# An antibody Fv against a DUF465 domain-containing protein

The binder covered a mostly helical surface of a DUF465 domain-containing protein from Pseudomonadota, where leucines lie among acidic and basic side chains.

Target sequence: MRDKIDTECFREYAKLRELRINHRDLDDLIDRLSHDPLVDQLRIRRLKKRRLILKDMITRLESDIIPDLDA

Starting antibody Fv: VH: QVQLPESGPRLVKPSETLSLTCSVSGESINNVFDYWTWIRQHPGKGLEWIGNIDLSGDTDYSPSLKTRLTISIDTSKNQFYLRLNSATAADTAVYYCARWLDMDYIIYRGVDVEYVWGQGTTVTVSS VL: DIVMTQSPLSLPVTPGEPASISCRSSQSLRDSRGDYGLDWYLQKPGQSPQLLIYLASNRASGVPDRFSGSGSGTYFTLKISRVEAEDVGVYYCMQLLQEPHTFGQGTKVEIK

Modelled complex:
Amino acid sequence: MRDKIDTECFREYAKLRELRINHRDLDDLIDRLSHDPLVDQLRIRRLKKRRLILKDMITRLESDIIPDLDA
Amino acid sequence: QVQLPESGPRLVKPSETLSLTCSVSGESINNVFDYWTWIRQHPGKGLEWIGNIDLSGDTDYSPSLKTRLTISIDTSKNQFYLRLNSATAADTAVYYCARWLDMDYIIYRGVDVEYVWGQGTTVTVSS
Amino acid sequence: DIVMTQSPLSLPVTPGEPASISCRSSQSLRDSRGDYGLDWYLQKPGQSPQLLIYLASNRASGVPDRFSGSGSGTYFTLKISRVEAEDVGVYYCMQLLQEPHTFGQGTKVEIK
């Protein structure tokens, strides 16, 4: 039981790190594309939608595995 | 590692709906840069892109199929789907699902790129 | 739709020798950033396609360095510096500049 729980926590931390990297990359990509006048605004809107989903995923996972966050 | 088995009926009658499932294993459908893609290969012909869906549910469809085509995703089941209404003999093909990457992300990151394809499933549309 | 035309459609090869496949698009594949949305795939007998080259010239993960891509505008080339027996199959180019994404007809590479 205890080894199972420790393994799941390690996987959750690794996933959280991955999600945070993806969020940073997505923020930077949106910023760069927003300054490109040839980029279709539908594409930027779709990227912003993905960013909201990713932020929600991060928030949920933080609540599950980092109990000292100000909730 | 990551595998994308396709499943569904191998024989479809004309005018009926062609329905396929791609079951994703080895990873979760949770990456915002992935495009979950359907491609088909006609007998004696080349490859044809059908369409794709992203994590948010936004789709892109081949214009020639768009009026008959629905691609959907269910993250809780870790699956995505192809539905092609009003099947004809021209829809006979090997159908592949694939995980591709957003081209804007590839250009932005300059990362090593790996696309993953399923093994393909043959669908025959015949009386 | 962007039409992709490959040449040759059949390419008999001798192991150890170089091989070259060309792909021509009906319009420029250059995007607004100056990159070329062109991939190369290999479909070995009985297998699904596998990505070899993306953005015209970048090798995909795990692809041997004997494969190289080049080109610009409407004309692109895949080269195999020394063909090996495992390189047989059908090679496809595909454009990702605009939808629908379209493939070339394929080039069948086989040992002569």

Every structure and every effect on binding described here came from computation rather than experiment. Binder residues are labelled heavy or light and numbered sequentially along each chain. Each trial was made on the baseline, the best design up to that point, and compared with it.

## Across the binding loops

Trial 1 combined heavy Asn30→Glu + heavy Tyr108→Arg + light Arg33→Asn and gave a poorer predicted binder. Heavy Tyr108 had lain across target Asp25, Asp28, Leu29 and Arg32, hydrogen-bonding to Asp28. Arginine lost that bond, made another to the Asp25 backbone, and brought positive charge near Arg32, a plausible penalty. Heavy Glu30 only grazed target Met57, while light Asn33 removed a charge conflict with target Arg43.

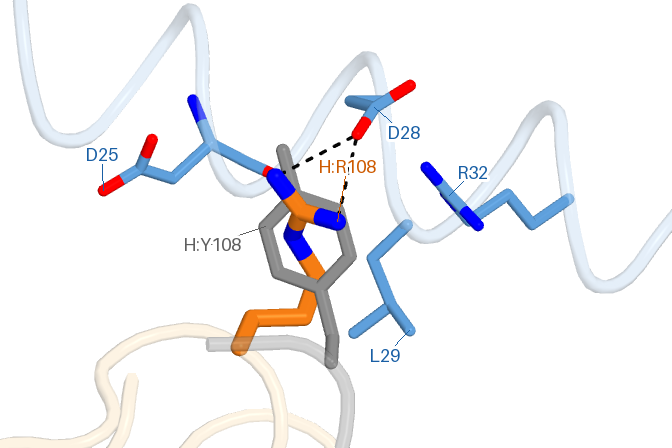
Heavy Tyr108→Arg beside target Asp25, Asp28, Leu29 and Arg32, with the old side chain gray, the new one orange and target residues blue. Dashes in these pictures mark polar contacts in a single prediction; some don't hold up in repeat predictions, and the text doesn't count them.

In trial 2, heavy Asn30→Lys + heavy Val32→Ile + heavy Asp58→Glu came out behind in predicted affinity. Heavy Lys30 gained a salt bridge to target Glu18, but heavy Ile32 lost the valine's backbone hydrogen bond to target Arg50, and heavy Glu58 switched its salt bridge from target Lys49 to Arg46. The new contacts apparently did not repay the losses.

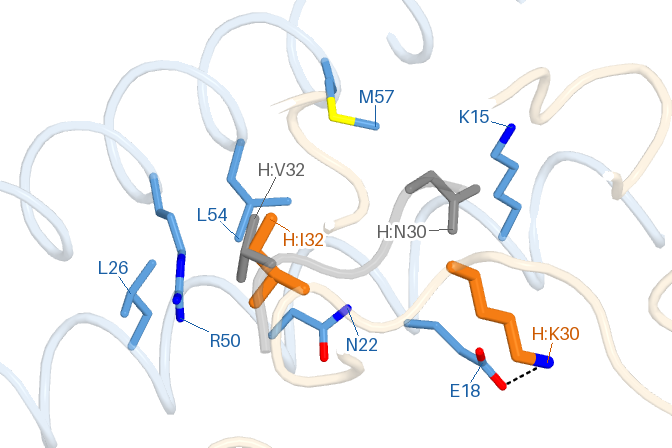
Heavy Val32→Ile and Asn30→Lys near target Lys15, Glu18, Asn22, Arg50 and Leu54.

With heavy Phe33→Arg + heavy Thr59→Tyr + heavy Asp60→Ser, trial 3 was predicted to bind far worse. No reliable complex emerged, so only the old contacts could be read. Heavy Phe33 had covered target Asn22, Asp25 and Leu26, heavy Thr59 had brushed target Arg46, and heavy Asp60 had formed a salt bridge with that arginine.

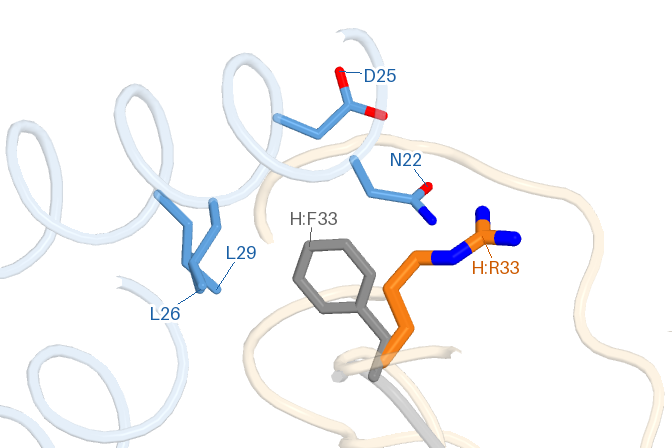
Heavy Phe33→Arg beside target Asn22, Asp25, Leu26 and Leu29.

## CDR-H2 and the light-chain edge

Trial 4 introduced heavy Leu55→Phe, and the modelled interaction suffered. Leucine had rested against target Met57; the ring also reached Arg50 and Ile53, while heavy Val32 lost its packing against Arg50. The added bulk may have disturbed a neighbouring fit.

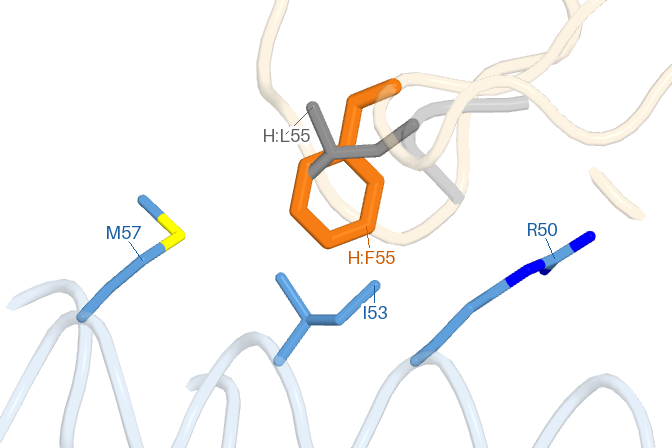
Heavy Leu55→Phe with target Arg50, Ile53 and Met57.

Light Ser32→Asn, in trial 5, appeared inconsequential for predicted binding. Contact with target Leu38 gave way to a hydrogen bond with Asp36, seemingly an even exchange at this loop. The edit was not kept.

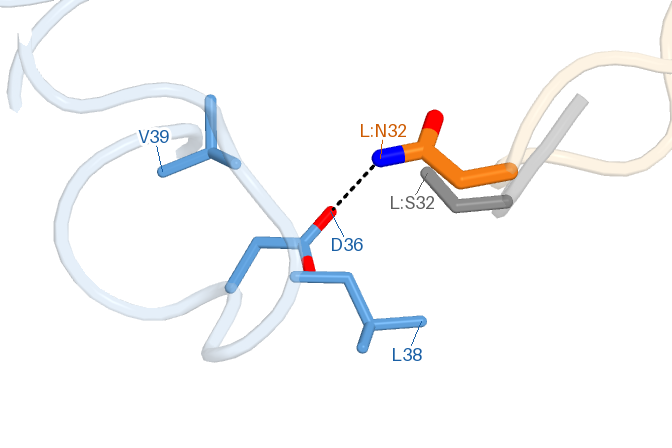
Light Ser32→Asn beside target Asp36, Leu38 and Val39.

In trial 6, heavy Ser56→Arg made the Fv a much poorer predicted binder, with no dependable placement on the target. The small serine had sat against target Lys49, close to Arg50, where a long cation would probably meet both crowding and repulsion.

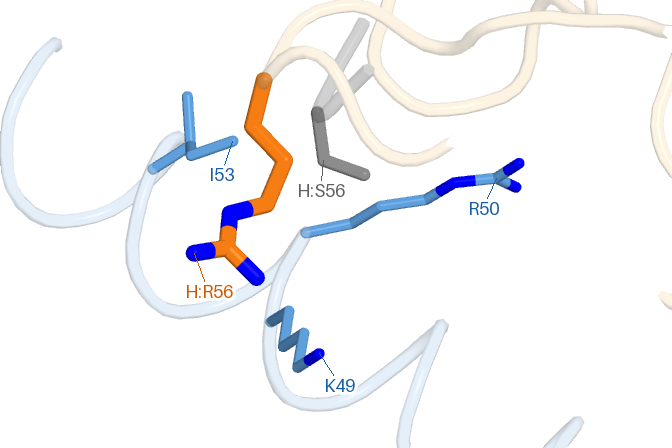
Heavy Ser56→Arg near target Lys49, Arg50 and Ile53.

## CDR-H1 and CDR-H3

Trial 7, heavy Asn30→Ile + heavy Asp104→Gly + heavy Arg109→Lys, came out even in computed affinity. Heavy Ile30 settled against target Lys15 and Met57, and heavy Lys109 preserved the salt bridge to target Asp25. Heavy Gly104 gave up the aspartate's packing and its bridge to target Arg43. Those contacts were either dispensable or offset, and the baseline stood.

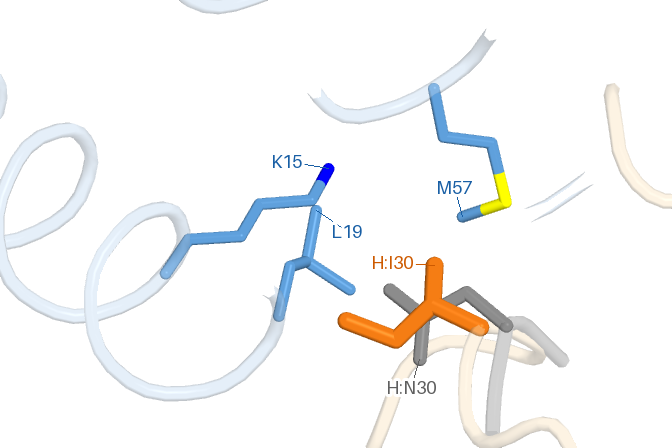
Heavy Asn30→Ile with target Lys15, Leu19 and Met57.

With heavy Tyr35→Trp + heavy Asp102→Glu + heavy Tyr108→His, trial 8 was expected to bind about as well as the baseline, which stayed. Heavy Trp35 still touched target Arg50, without the tyrosine's hydrogen bond, and heavy Glu102 kept the salt bridge to it. Heavy His108 lay against target Asp28 and Leu29 and hydrogen-bonded to Arg32. Conserving rings and charge may have been enough.

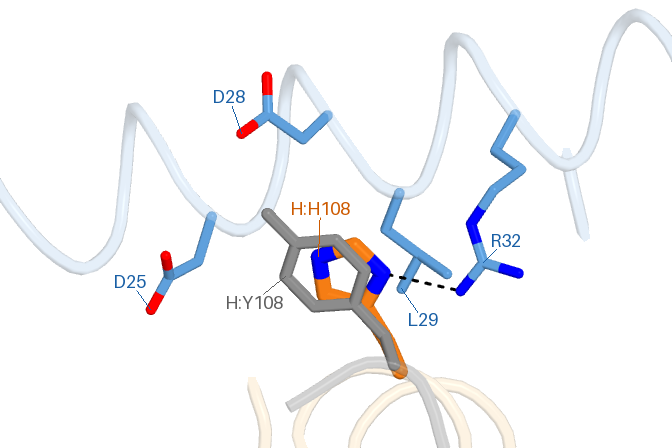
Heavy Tyr108→His beside target Asp25, Asp28, Leu29 and Arg32.

Trial 9 made the edit heavy Asn30→Asp, and the modelled interaction benefited. Asparagine had only skimmed target Lys15, Leu19 and Met57. Aspartate formed a salt bridge to Lys15, which apparently outweighed the nearby negative charge of target Glu18. Geometry probably mattered too, since the longer glutamate in trial 1 had made no such bridge. This variant became the baseline.

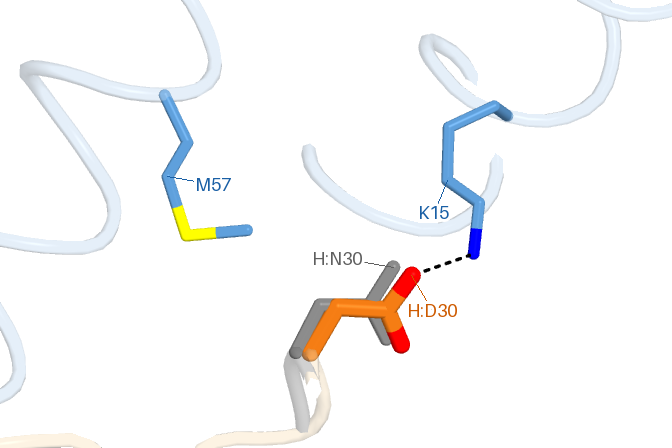
Heavy Asn30→Asp with target Lys15 and Met57.

In trial 10, heavy Ser56→Lys + heavy Asp102→Lys + heavy Tyr108→Arg appeared severely detrimental to predicted binding and yielded no trustworthy complex. Each edit put a cation where the old residue had met a basic target side chain: Lys49, the Arg43 and Arg50 pair, and Arg32, respectively. Repulsion was a likely cause, though no single edit could be blamed.

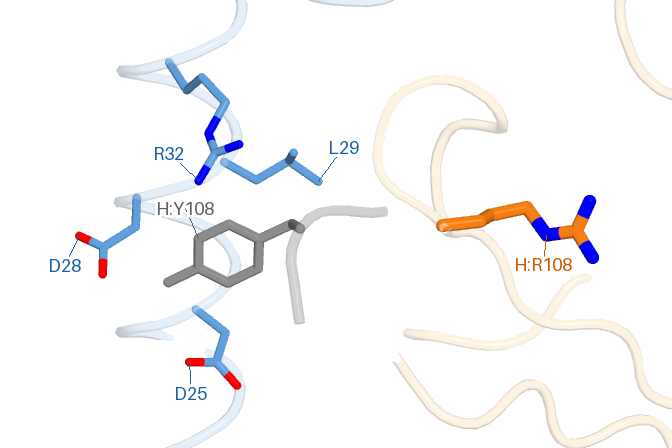
Heavy Tyr108→Arg, laid onto the earlier design's pose, with target Asp25, Asp28, Leu29 and Arg32.

Trial 11 tested heavy Tyr108→Leu, which gave a poorer predicted binder. Leucine still touched target Asp25 and Leu29 but lost Arg32 and Asp28, including the hydrogen bond. Together with the tolerated histidine variant, this suggested that the site suited a flat ring with a polar group.

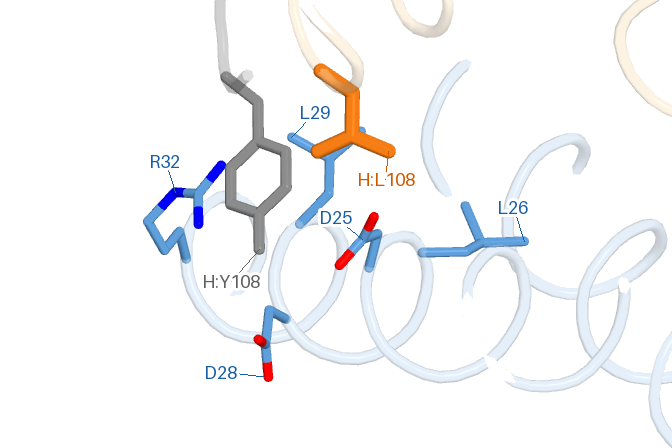
Heavy Tyr108→Leu among target Asp25, Leu26, Asp28, Leu29 and Arg32.

Heavy Asp112→Pro, in trial 12, came out level in predicted affinity and was not retained. Neither residue made lasting contact with the target, and only small shifts around target Asp25 followed.

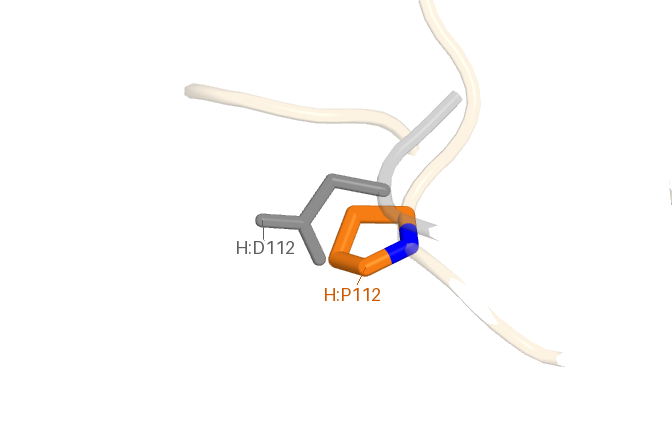
Heavy Asp112→Pro, with no target residue close enough to draw.

## Around target Leu26 and Arg50

With heavy Val32→Lys, trial 13 was predicted to bind far worse, and no credible bound arrangement was found. Valine had nestled against target Arg50 and Leu54, its backbone hydrogen-bonded to Arg50. Lysine would bring charge into a partly hydrophobic site beside a cation; the isoleucine variant of trial 2 hinted that space was also limited.

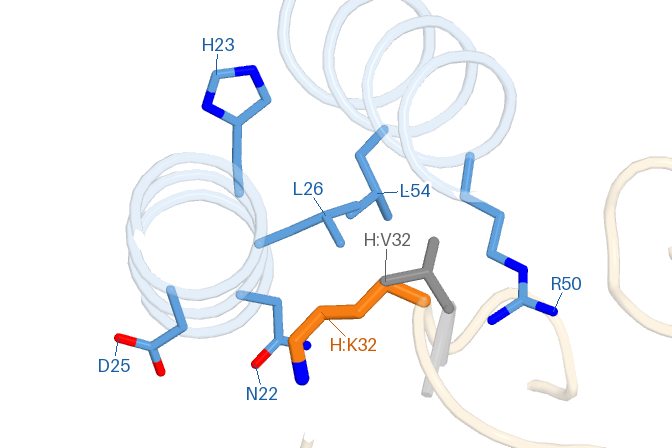
Heavy Val32→Lys near target Asn22, Leu26, Arg50 and Leu54.

Trial 14 isolated heavy Phe33→Arg, and the computed interaction suffered. The ring's contacts with target Asn22, Asp25 and Leu26 vanished, and arginine found no stable partner despite the nearby acid. The loss was smaller than in trial 3, suggesting that the edits at heavy 59 and 60 had added to the damage there.

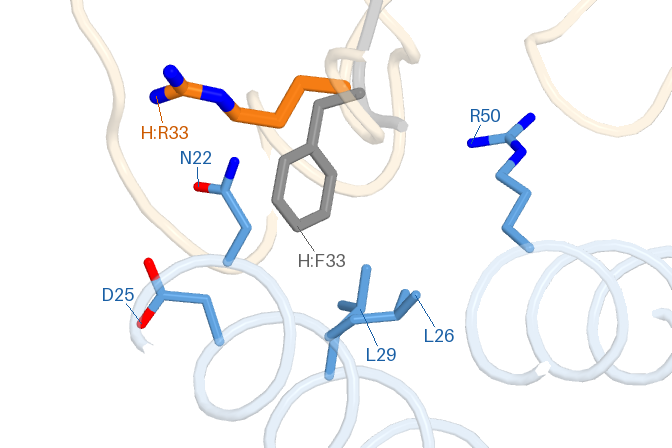
Heavy Phe33→Arg with target Asn22, Asp25, Leu26, Leu29 and Arg50.

In trial 15, heavy Asp54→Tyr appeared detrimental to predicted binding. Tyrosine still lay against target Arg50 but could not replace the salt bridge, and the backbone hydrogen bond from heavy Val32 to Arg50 also disappeared. This position seemed to need charge pairing more than bulk.

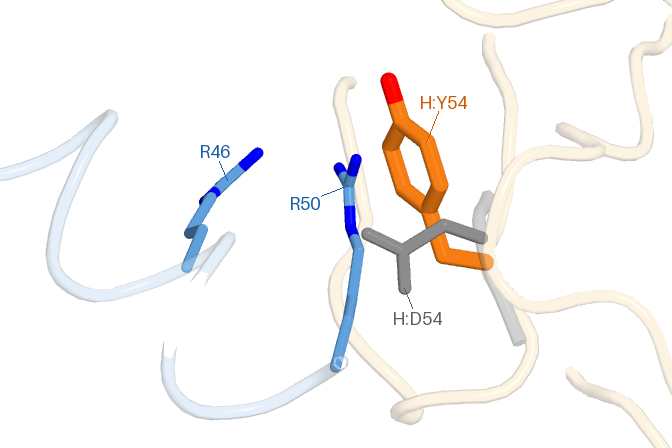
Heavy Asp54→Tyr beside target Arg46 and Arg50.

## CDR-L1 and its heavy-chain neighbours

Trial 16 introduced light Asp35→Asn, making the Fv a better predicted binder and setting a new baseline. Neither side chain steadily touched the target, so the contacts did not explain the gain.

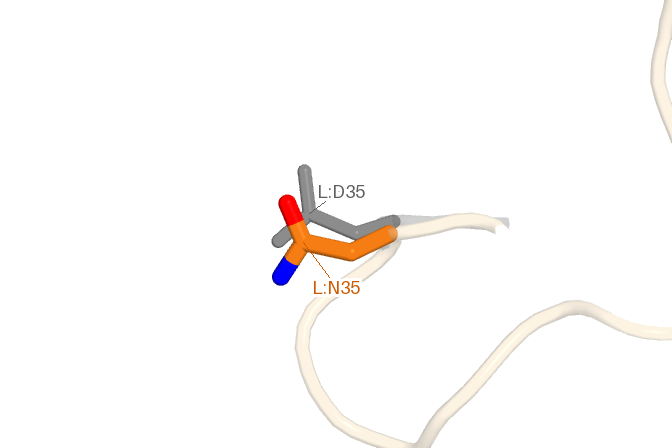
Light Asp35→Asn, with no target residue near enough to show.

Trial 17 repeated heavy Tyr108→Leu on this baseline, and predicted affinity came out behind. Tyrosine had been hydrogen-bonding to target Asp25 and Asp28 while covering Leu29 and Arg32. Leucine retained contact only with Asp25, reinforcing the case for a polar ring.

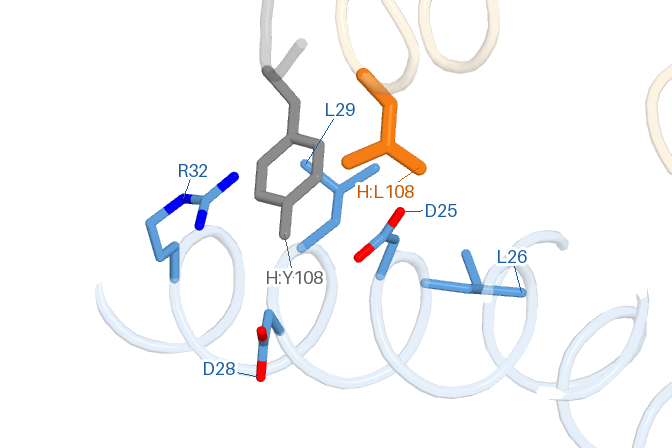
Heavy Tyr108→Leu with target Asp25, Leu26, Asp28, Leu29 and Arg32.

With heavy Ser56→Ala + heavy Asp104→Gln + light Gly37→Leu, trial 18 was predicted to bind better, and all three edits were kept. Heavy Ala56 remained small and stayed against target Lys49. Heavy Gln104 held on to target Leu33 but lost Leu29 and the Arg43 salt bridge, while light Leu37 made no persistent target contact. These contacts offered no clear reason for the gain, nor could any one edit take credit.

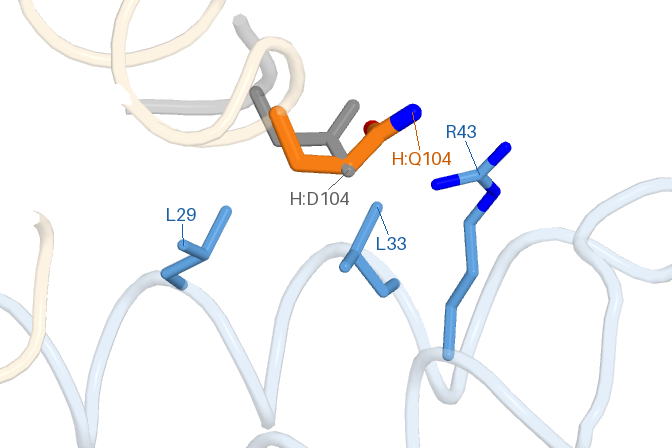
Heavy Asp104→Gln beside target Leu29, Leu33 and Arg43.

## The interface as a whole

The best design carried heavy Asn30→Asp + heavy Ser56→Ala + heavy Asp104→Gln + light Asp35→Asn + light Gly37→Leu. It was predicted to bind far better than the starting Fv, through a confidently modelled interface.

Final design: VH: QVQLPESGPRLVKPSETLSLTCSVSGESIDNVFDYWTWIRQHPGKGLEWIGNIDLAGDTDYSPSLKTRLTISIDTSKNQFYLRLNSATAADTAVYYCARWLDMQYIIYRGVDVEYVWGQGTTVTVSS VL: DIVMTQSPLSLPVTPGEPASISCRSSQSLRDSRGNYLLDWYLQKPGQSPQLLIYLASNRASGVPDRFSGSGSGTYFTLKISRVEAEDVGVYYCMQLLQEPHTFGQGTKVEIK

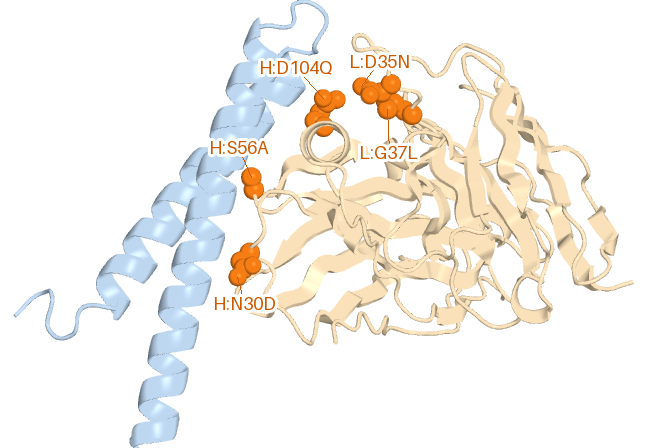
The whole final complex, with the target pale blue, the binder pale orange and side chains that differ from the start as orange spheres.

The predictions favored acids facing the target's basic residues: heavy 54 and 102 at Arg50, heavy 58 at Lys49, heavy 60 at Arg46, and aspartate at heavy 30 for Lys15. Of these, only positions 30 and 54 were tested alone. The bridge to target Arg43 appeared expendable, while a cation at heavy 109 remained paired with target Asp25.

Shape mattered alongside charge. The models favored compact valine at heavy 32 against target Leu26, Arg50 and Leu54, phenylalanine at heavy 33, a small residue at heavy 56, and a hydrogen-bonding ring at heavy 108 over target Asp28, Leu29 and Arg32. They argued against cations at heavy 32, 33 and 56, and less directly at 102 and 108, as well as against aromatic replacements at heavy 54 and 55 and leucine at heavy 108.